# A nanobody against a Furfurilactobacillus MIP18 family-like protein

The starting design is a 125-residue nanobody that sits across a mostly helical face of its target, a MIP18 family-like domain-containing protein from Furfurilactobacillus. All structures and binding outcomes here are computed, not measured.

Target sequence: MDELDQVSIYNSTITRVMECLSHVVDPELGVDVINLGLIYDVKINDRNCDIEMTLTNMGCPCANELVANVKRVVRTLYELDNVTVNLVSTPVWTRERMTRIARISLGV

Starting nanobody: QVQLQESGGGLVQAGGSLRLSCAASGRGFAARTMGWFRQAPGKEREFVATIGAIGSYTYYTDSVKGRFTISRDNAKNTVYLQMNSLKPDDTAVYYCAASRRLNGDSPRPSEYDYWGQGTQVTVSS

Here is the predicted structure of the unmutated complex.
């Protein structure tokens, strides 16, 4: 497998991860984690996916549920054996990370 | 480090079409917001269109809505701008840009860290 095939496979897997994440909804806001800008990084090493994410408010009681849902949907991908979610508070999330559609939906 | 290379510009008559391509180097571009901007002589660089990592998340400046379509092929690390019904006012250097943010749809140039060299589009009457 040459470098171009490896880059193509990597990008295709990342695309599928992002598509999965677009279905994970923040239960307080009713907007998906991608549109909210809560996903800071996605990296794949072999069959291991590492996701770095945050919350709109780090004191949210929904944190465990949201993290569990992120892990659950990404684990459905046959390309992956393991999914790790790292919840971070830095950099601090601001509404500028939301897409325009999300801001309109929430009236902000 | 990310490098962007535009292609597909040229001279076209009003009413014609062009398709711009922007090839990006490296892994992870599938998750980045990509954008097209343009700069006409004597004017500031202006926003044309953005596309999020998920290709249905697009946003266009009003003057190009219905005429231009931004798209991406993440497996090829490439972004496209299909330009139809071109007008002389579309004459500009078109720049491809990539955001440092994993996903978004900002029309502001300050939100983009990586820029291509630009490709000239000239629309004659």
């Amino acid at each position: 497998m040459d470098e171009l095939d490896q880059v193509s496979i990597y990008n295709s897997t990342i695309t599928r991860v992002m598509e999965c994440l677009s279905h994970v909804v923040d239960p307080e806001l009713g907007v998906d984690v991608i549109n909210l800008g809560l996903i800071y990084d996605v990296k794949i090493n072999d069959r291991n996916c590492d996701i770095e994410m945050t919350l709109t408010n780090m004191g949210c009681p929904c944190a465990n549920e949201l993290v569990a849902n992120v892990k659950r949907v990404v684990r459905t991908l046959y390309e992956l054996d393991n999914v790790t979610v790292n919840l971070v508070s830095t950099p601090v999330w601001t509404r500028e990370r939301m897409t325009r559609i999300a801001r309109i939906s929430l009236g902000v | 480090q990310v490098q962007l290379q535009e292609s597909g510009g040229g001279l076209v008559q009003a009413g014609g079409s062009l398709r711009l391509s922007c090839a990006a180097s490296g892994r992870g571009f599938a998750a980045r917001t990509m954008g097209w901007f343009r700069q006409a002589p004597g004017k500031e660089r202006e926003f044309v269109a953005t596309i999020g990592a998920i290709g249905s998340y697009t946003y266009y400046t009003d003057s190009v809505k219905g005429r231009f379509t931004i798209s991406r092929d993440n497996a090829k690390n490439t972004v496209y701008l299909q330009m139809n019904s071109l007008k002389p006012d579309d004459t500009a250097v078109y720049y491809c840009a990539a955001s440092r943010r994993l996903n978004g749809d900002s029309p502001r140039p300050s939100e983009y860290d990586y820029w291509g060299q630009g490709t000239q589009v000239t629309v004659s009457s």

Numbering runs sequentially along each chain rather than following an antibody scheme. CDR1 lies along the target helix bearing Y10, N11, I14 and M18, and CDR2 reaches target M18, I34, N35 and R100. In CDR3, binder L102 nestles against target M18 and I39 to V42, while binder R101 and D105 hydrogen-bond to the backbone of target E96 and R100, respectively. Each design edits the parent, meaning the best design so far, and is compared with it.

## CDR1 and CDR3 along the target's helices

Is predicted binding preserved, improved or reduced by F29->I, A31->G and D105->S?

Prediction: Reduced, so the parent stays. In the parent's CDR1, F29 grazes target N11 and A31 rests on target M18. In CDR3, D105 lies against target T99 and R100. Losing the alanine's methyl group or the aspartate's charge could matter, but this design cannot be placed reliably, so the cause remains open.

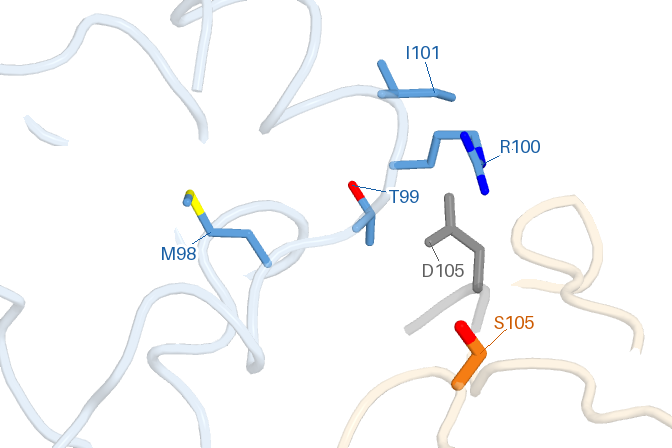
D105->S beside target T99 and R100, with the old side chain gray, the new one orange and target residues blue. In every panel, a dashed line is a polar contact in that particular model; some don't hold up in repeat predictions, and the text doesn't count them.

What is the computed verdict on R27->K, A30->N and N103->K?

Prediction: Unfavorable, with much weaker binding, and the edits are dropped. The parent's R27 leans on target Y10, A30 fits against target N11 and I14, and N103 meets target I34. The new arrangement is uncertain. A larger polar residue at 30 or a long, positive one at 103 may suit those partly nonpolar surroundings poorly.

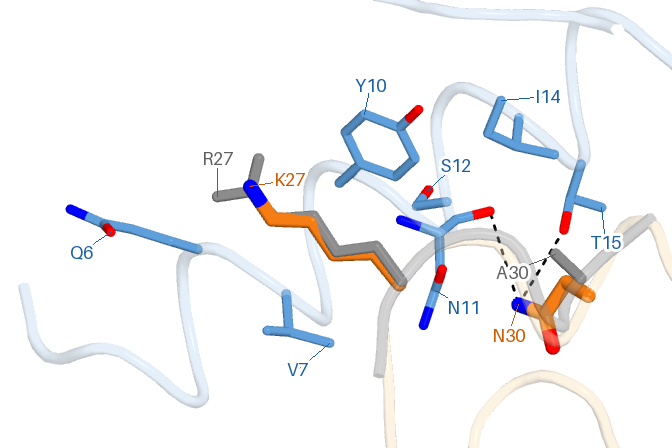
A30->N and R27->K near target Y10, N11 and I14.

How is the design with F29->Q and A31->S expected to bind, compared with the parent?

Prediction: About as well, and the parent remains. Binder Q29 brushes target N11 as phenylalanine did, and S31 keeps the contact with target M18. Framework N77 loses its hydrogen bond to target N11. Serine is close to alanine in size, which may explain why it is tolerated.

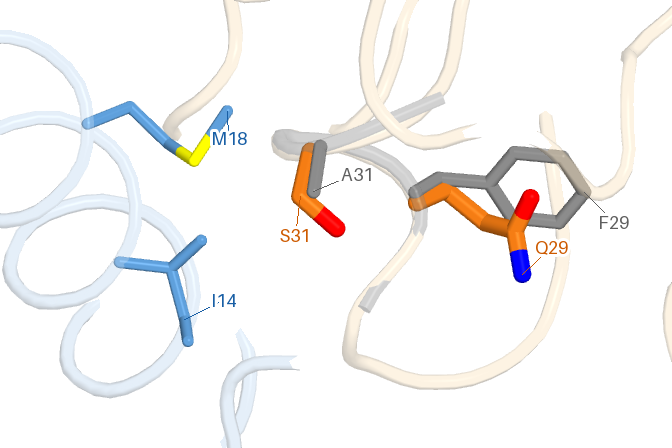
A31->S and F29->Q with target I14 and M18.

## The patch around target M18, I34 and I39

Do G28->D, Y57->R and L102->Y preserve, improve or reduce modelled binding?

Prediction: They reduce it greatly and are set aside. In the parent, the G28 backbone hydrogen-bonds to target N11, Y57 hydrogen-bonds to target N35, and L102 sits among target M18 and I39 to V42. No dependable structure emerges. Tyrosine may be too bulky for the leucine's place, though either other edit could be responsible.

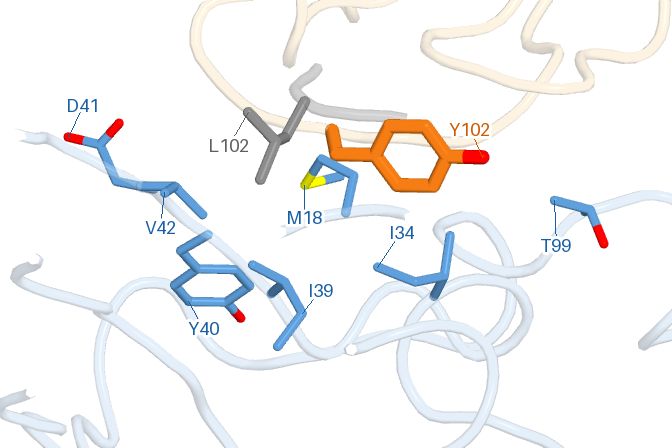
L102->Y amid target M18, I39, Y40, D41 and V42.

What is the predicted verdict on I54->M with N103->V?

Prediction: Unfavorable, with weaker binding, so neither is kept. The parent's I54, in CDR2, touches target M18 and I34, and its N103 also touches target I34. Both replacements are nonpolar, which seems suitable for these partners, yet the design has no clear position on the target. Shape may matter as much as hydrophobicity here.

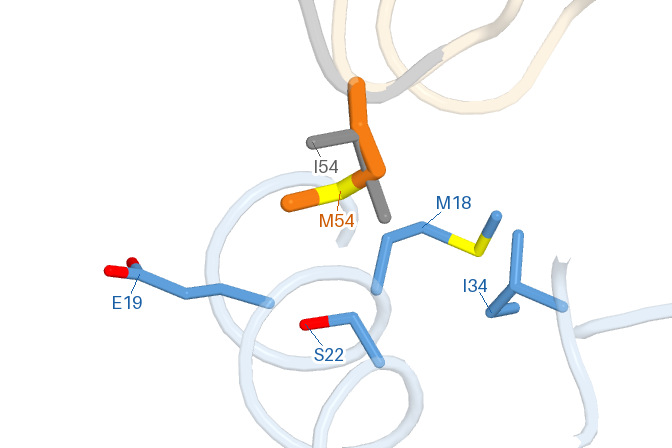
I54->M near target M18, E19, S22 and I34.

How should the design with L102->K and D105->A bind relative to the parent?

Prediction: Much more weakly, and the parent stands. Its placement is unresolved. Lysine brings a charge to the largely nonpolar patch of target M18, I39 and V42, while alanine removes the carboxylate beside target R100. Either could plausibly undermine CDR3's hold.

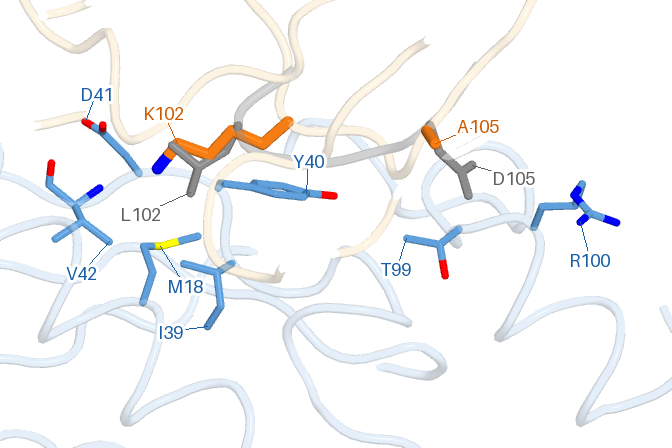
L102->K and D105->A, laid onto the earlier design's pose, with target M18, I39 to V42, T99 and R100.

## The surface around target E96 to R100

Is computed binding preserved, improved or reduced following G52->L and R101->L?

Prediction: Improved, and this design becomes the parent. Binder G52 had no lasting contact, whereas L52 lightly touches target I34 and T99. Binder L101 trades arginine's hydrogen bond to the target E96 backbone for contact with target P91.

Nearby, binder N103 and G104 gain hydrogen bonds to target R97, and binder D105 forms a salt bridge with target R100. Binder E111 is no longer close to the like charge of target E96, although binder G28 loses its bond to target N11. The gain may come from a better-seated CDR3, but it cannot be credited to either leucine alone.

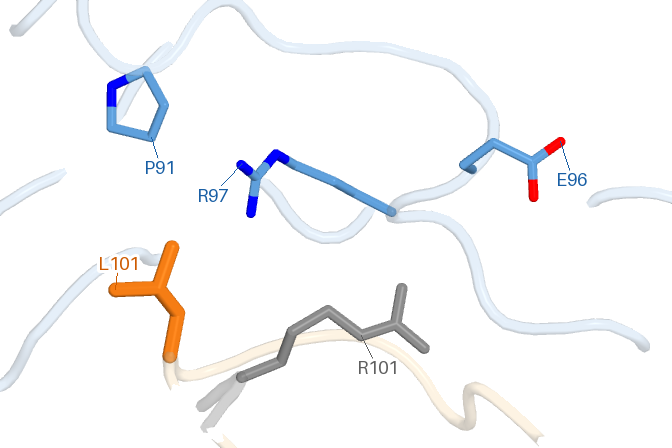
R101->L with target P91, E96 and R97.

What verdict does the modelling give on A30->Y and P107->L?

Prediction: Unfavorable, with far weaker binding, and both are discarded. The parent's A30 sits against target N11 and I14, while P107 only skims target R100. No trustworthy pose is found. As with asparagine earlier, a larger residue at 30 may crowd the helix, and removing the proline could also loosen CDR3.

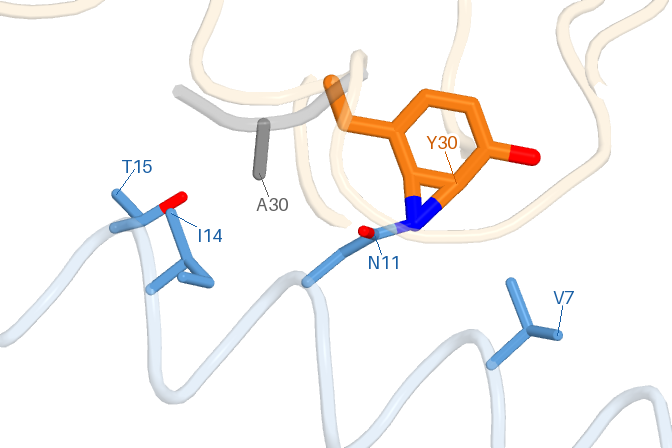
A30->Y beside target N11, I14 and T15.

Compared with the parent, how is a design carrying R27->G, Y59->N and R108->I expected to bind?

Prediction: More weakly, so the parent is retained. Binder G27 loses the contact with target Y10, N59 scarcely reaches target R100, and I108 cannot make arginine's salt bridge with target E96. The bridge from binder D105 to target R100 also disappears. Contacts thin out at both ends of the interface, which probably explains the decline.

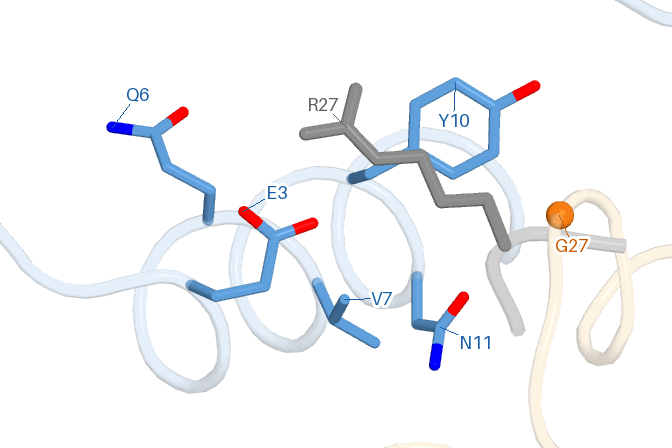
R27->G near target V7, Y10 and N11.

## Target Y10 and N11, and the neighboring loop contacts

Do R27->K, S56->G and E111->D leave predicted binding preserved, improved or reduced?

Prediction: Improved, and all three carry forward. Binder K27 lies against target Y10 as arginine did, and positions 56 and 111 make no persistent contact before or after. Binder Y57, N77 and L101 gain contacts with target I101, V7 and R97, respectively, while binder A30, A53 and I54 each lose one. This suggests a small shift in seating, but the contacts do not clearly explain the gain.

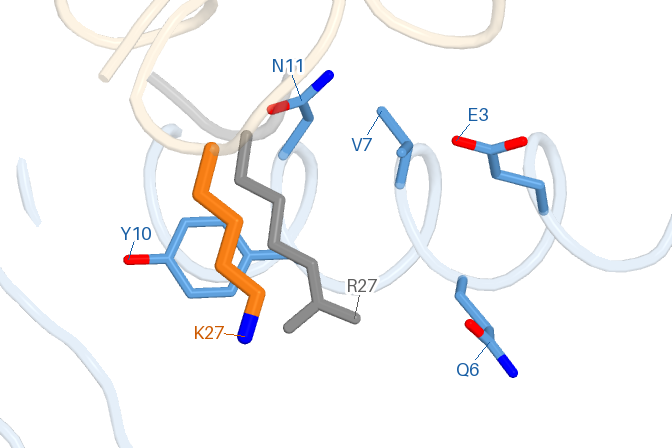
R27->K near target V7, Y10 and N11.

What is the computed verdict on K27->R together with N103->D?

Prediction: Unfavorable, with much weaker binding, and the parent is unchanged. Binder R27 still meets target Y10, but D103 leaves target I34 and only grazes target R97. Binder G28 regains its bond to target N11, while framework N74 loses its own. Binder N77 and L101 lose their contacts with target V7 and R97. These scattered changes do not single out either edit.

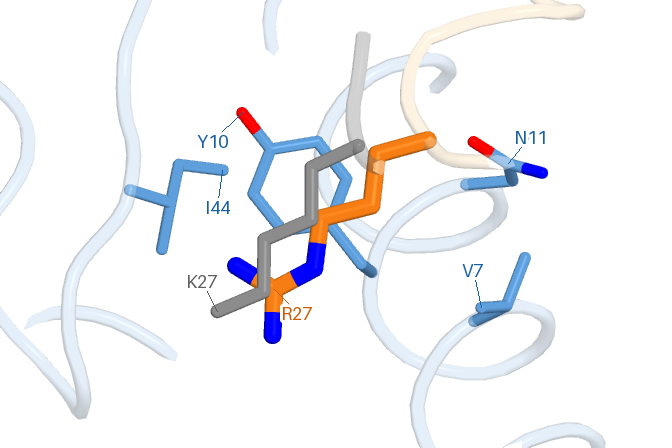
K27->R with target V7, Y10 and N11.

How does modelled binding with L52->I and I54->T compare with the parent's?

Prediction: It is weaker, so the edits are not adopted. Binder I52 lightly touches target I34 and T99, where leucine brushed only T99, and T54 stays against target M18. CDR1 gains contacts, but the framework loses some and binder N103 parts from target I34. Threonine offers M18 less nonpolar surface. Given the earlier methionine design, this may reflect a preference for isoleucine's particular shape and character.

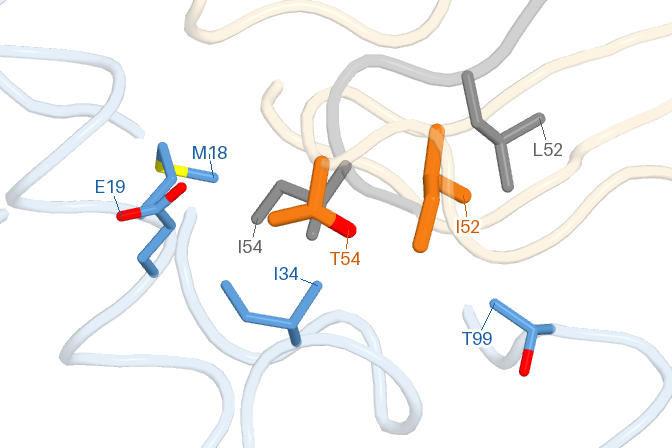
I54->T and L52->I with target M18, E19, I34 and T99.

Is expected binding preserved, improved or reduced after T33->G and N103->D?

Prediction: Improved, making this the new parent. Binder position 33 has no stable target contact in either form. Binder D103 lightly touches target M18, I34 and T99, where asparagine lay against I34. The backbones of binder G26 and G28 gain hydrogen bonds to target N11, as framework N74 and N77 lose theirs, and binder K27 reaches target V7.

Glycine at 33 may let the loops settle differently. N103->D also appeared in a design predicted to be much weaker, so its effect cannot be judged apart from its companion edit.

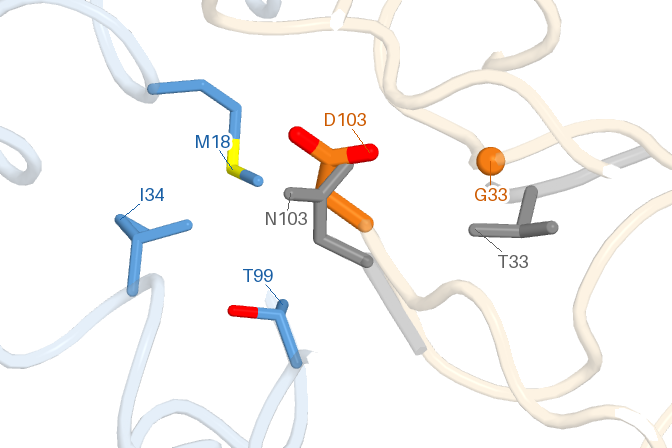
N103->D and T33->G with target M18, I34 and T99.

What is the predicted verdict on K27->R paired with A31->T?

Prediction: Unfavorable, with weaker binding, and the parent holds. Binder R27 keeps lysine's contacts with target V7 and Y10, and T31 keeps alanine's with target I14 and M18. CDR3 even gains contacts with target Y40 and R100, so the contacts do not account for the loss. Both designs restoring arginine at 27 fare worse, though neither tests it alone.

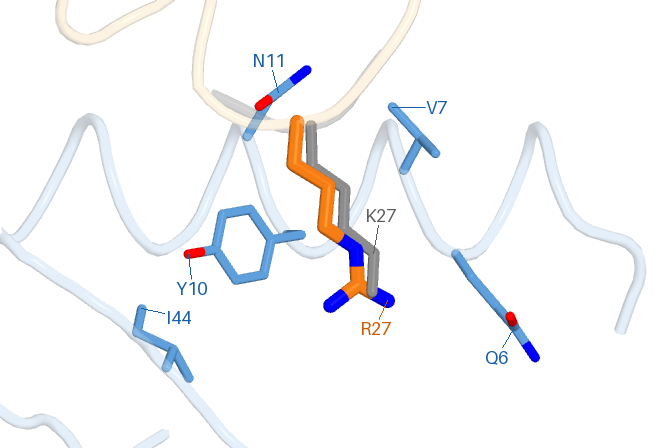
K27->R beside target V7, Y10 and N11.

How is the design with G26->D and Y59->H expected to bind relative to the parent?

Prediction: Far more weakly, and it is passed over. Binder H59 keeps tyrosine's contact with target R100 and adds a hydrogen bond. However, binder D26 loses glycine's backbone bond to target N11, G28 loses its bond too, and A31 leaves target I14, although framework N77 bonds to target N11 again. Glycine may allow a backbone shape that aspartate disfavors, but the histidine could also contribute.

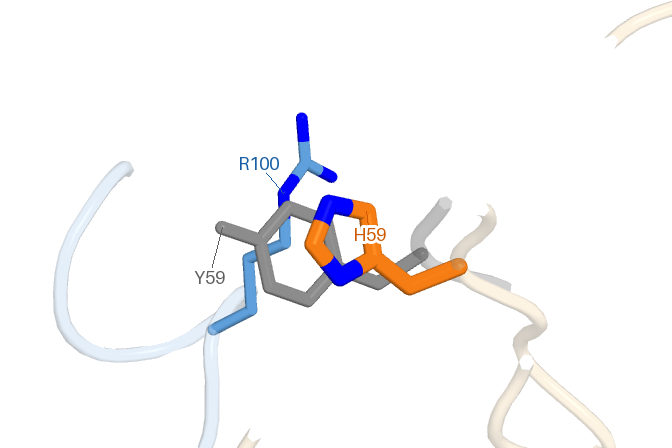
Y59->H next to target R100.

Do K27->N, Y57->F and L102->R preserve, improve or reduce computed binding?

Prediction: They reduce it sharply, so the parent stays. In the parent, K27 rests on target V7 and Y10, Y57 on target I101, and L102 on target M18, I39, D41 and V42. The edited design's position is too uncertain to show new contacts. As with tyrosine and lysine, a longer, more polar residue at 102 may fit poorly, even with acidic target D41 nearby.

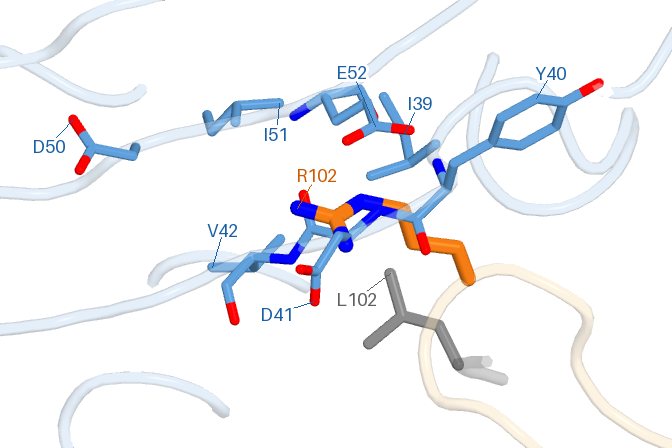
L102->R, laid onto the earlier design's pose, beside target I39, Y40, D41 and V42.

## The interface as a whole

The best design carries R27->K, T33->G, G52->L, S56->G, R101->L, N103->D and E111->D. It is predicted to bind far better than the starting nanobody, with moderate confidence in the modelled interface.

Final nanobody: QVQLQESGGGLVQAGGSLRLSCAASGKGFAARGMGWFRQAPGKEREFVATILAIGGYTYYTDSVKGRFTISRDNAKNTVYLQMNSLKPDDTAVYYCAASRLLDGDSPRPSDYDYWGQGTQVTVSS

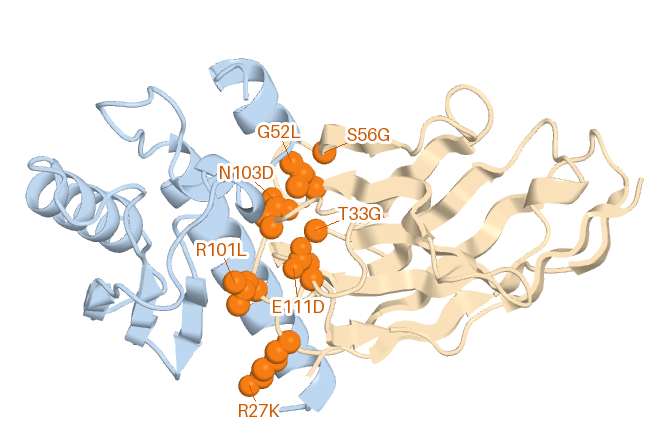
The whole final complex, with the target pale blue, the binder pale orange and side chains that differ from the start as orange spheres.

Because edits always came in groups, preferences at single positions are inferences. Along the target's first helix, the predictions favor a close-fitting CDR1. The backbones of binder G26, G28 and F29 hydrogen-bond to target N11, binder K27 covers target V7 and Y10, and small side chains at 30 and 31 sit against target N11, I14 and M18.

In the center, they favor aliphatic side chains: binder I54 against target M18, and binder L102 against target M18, I39 and V42. At the far end, they favor binder L52 and L101 beside target T99 and R97, and binder Y57 and Y59 against target I101 and R100. Acidic binder D105 and basic binder R108 add hydrogen bonds to the backbone of target R100 and E96.

The predictions disfavor designs that replace the binder's glycines at 26 or 28, enlarge A30, exchange I54, remove the carboxylate at 105, or put a charged or aromatic residue in place of L102.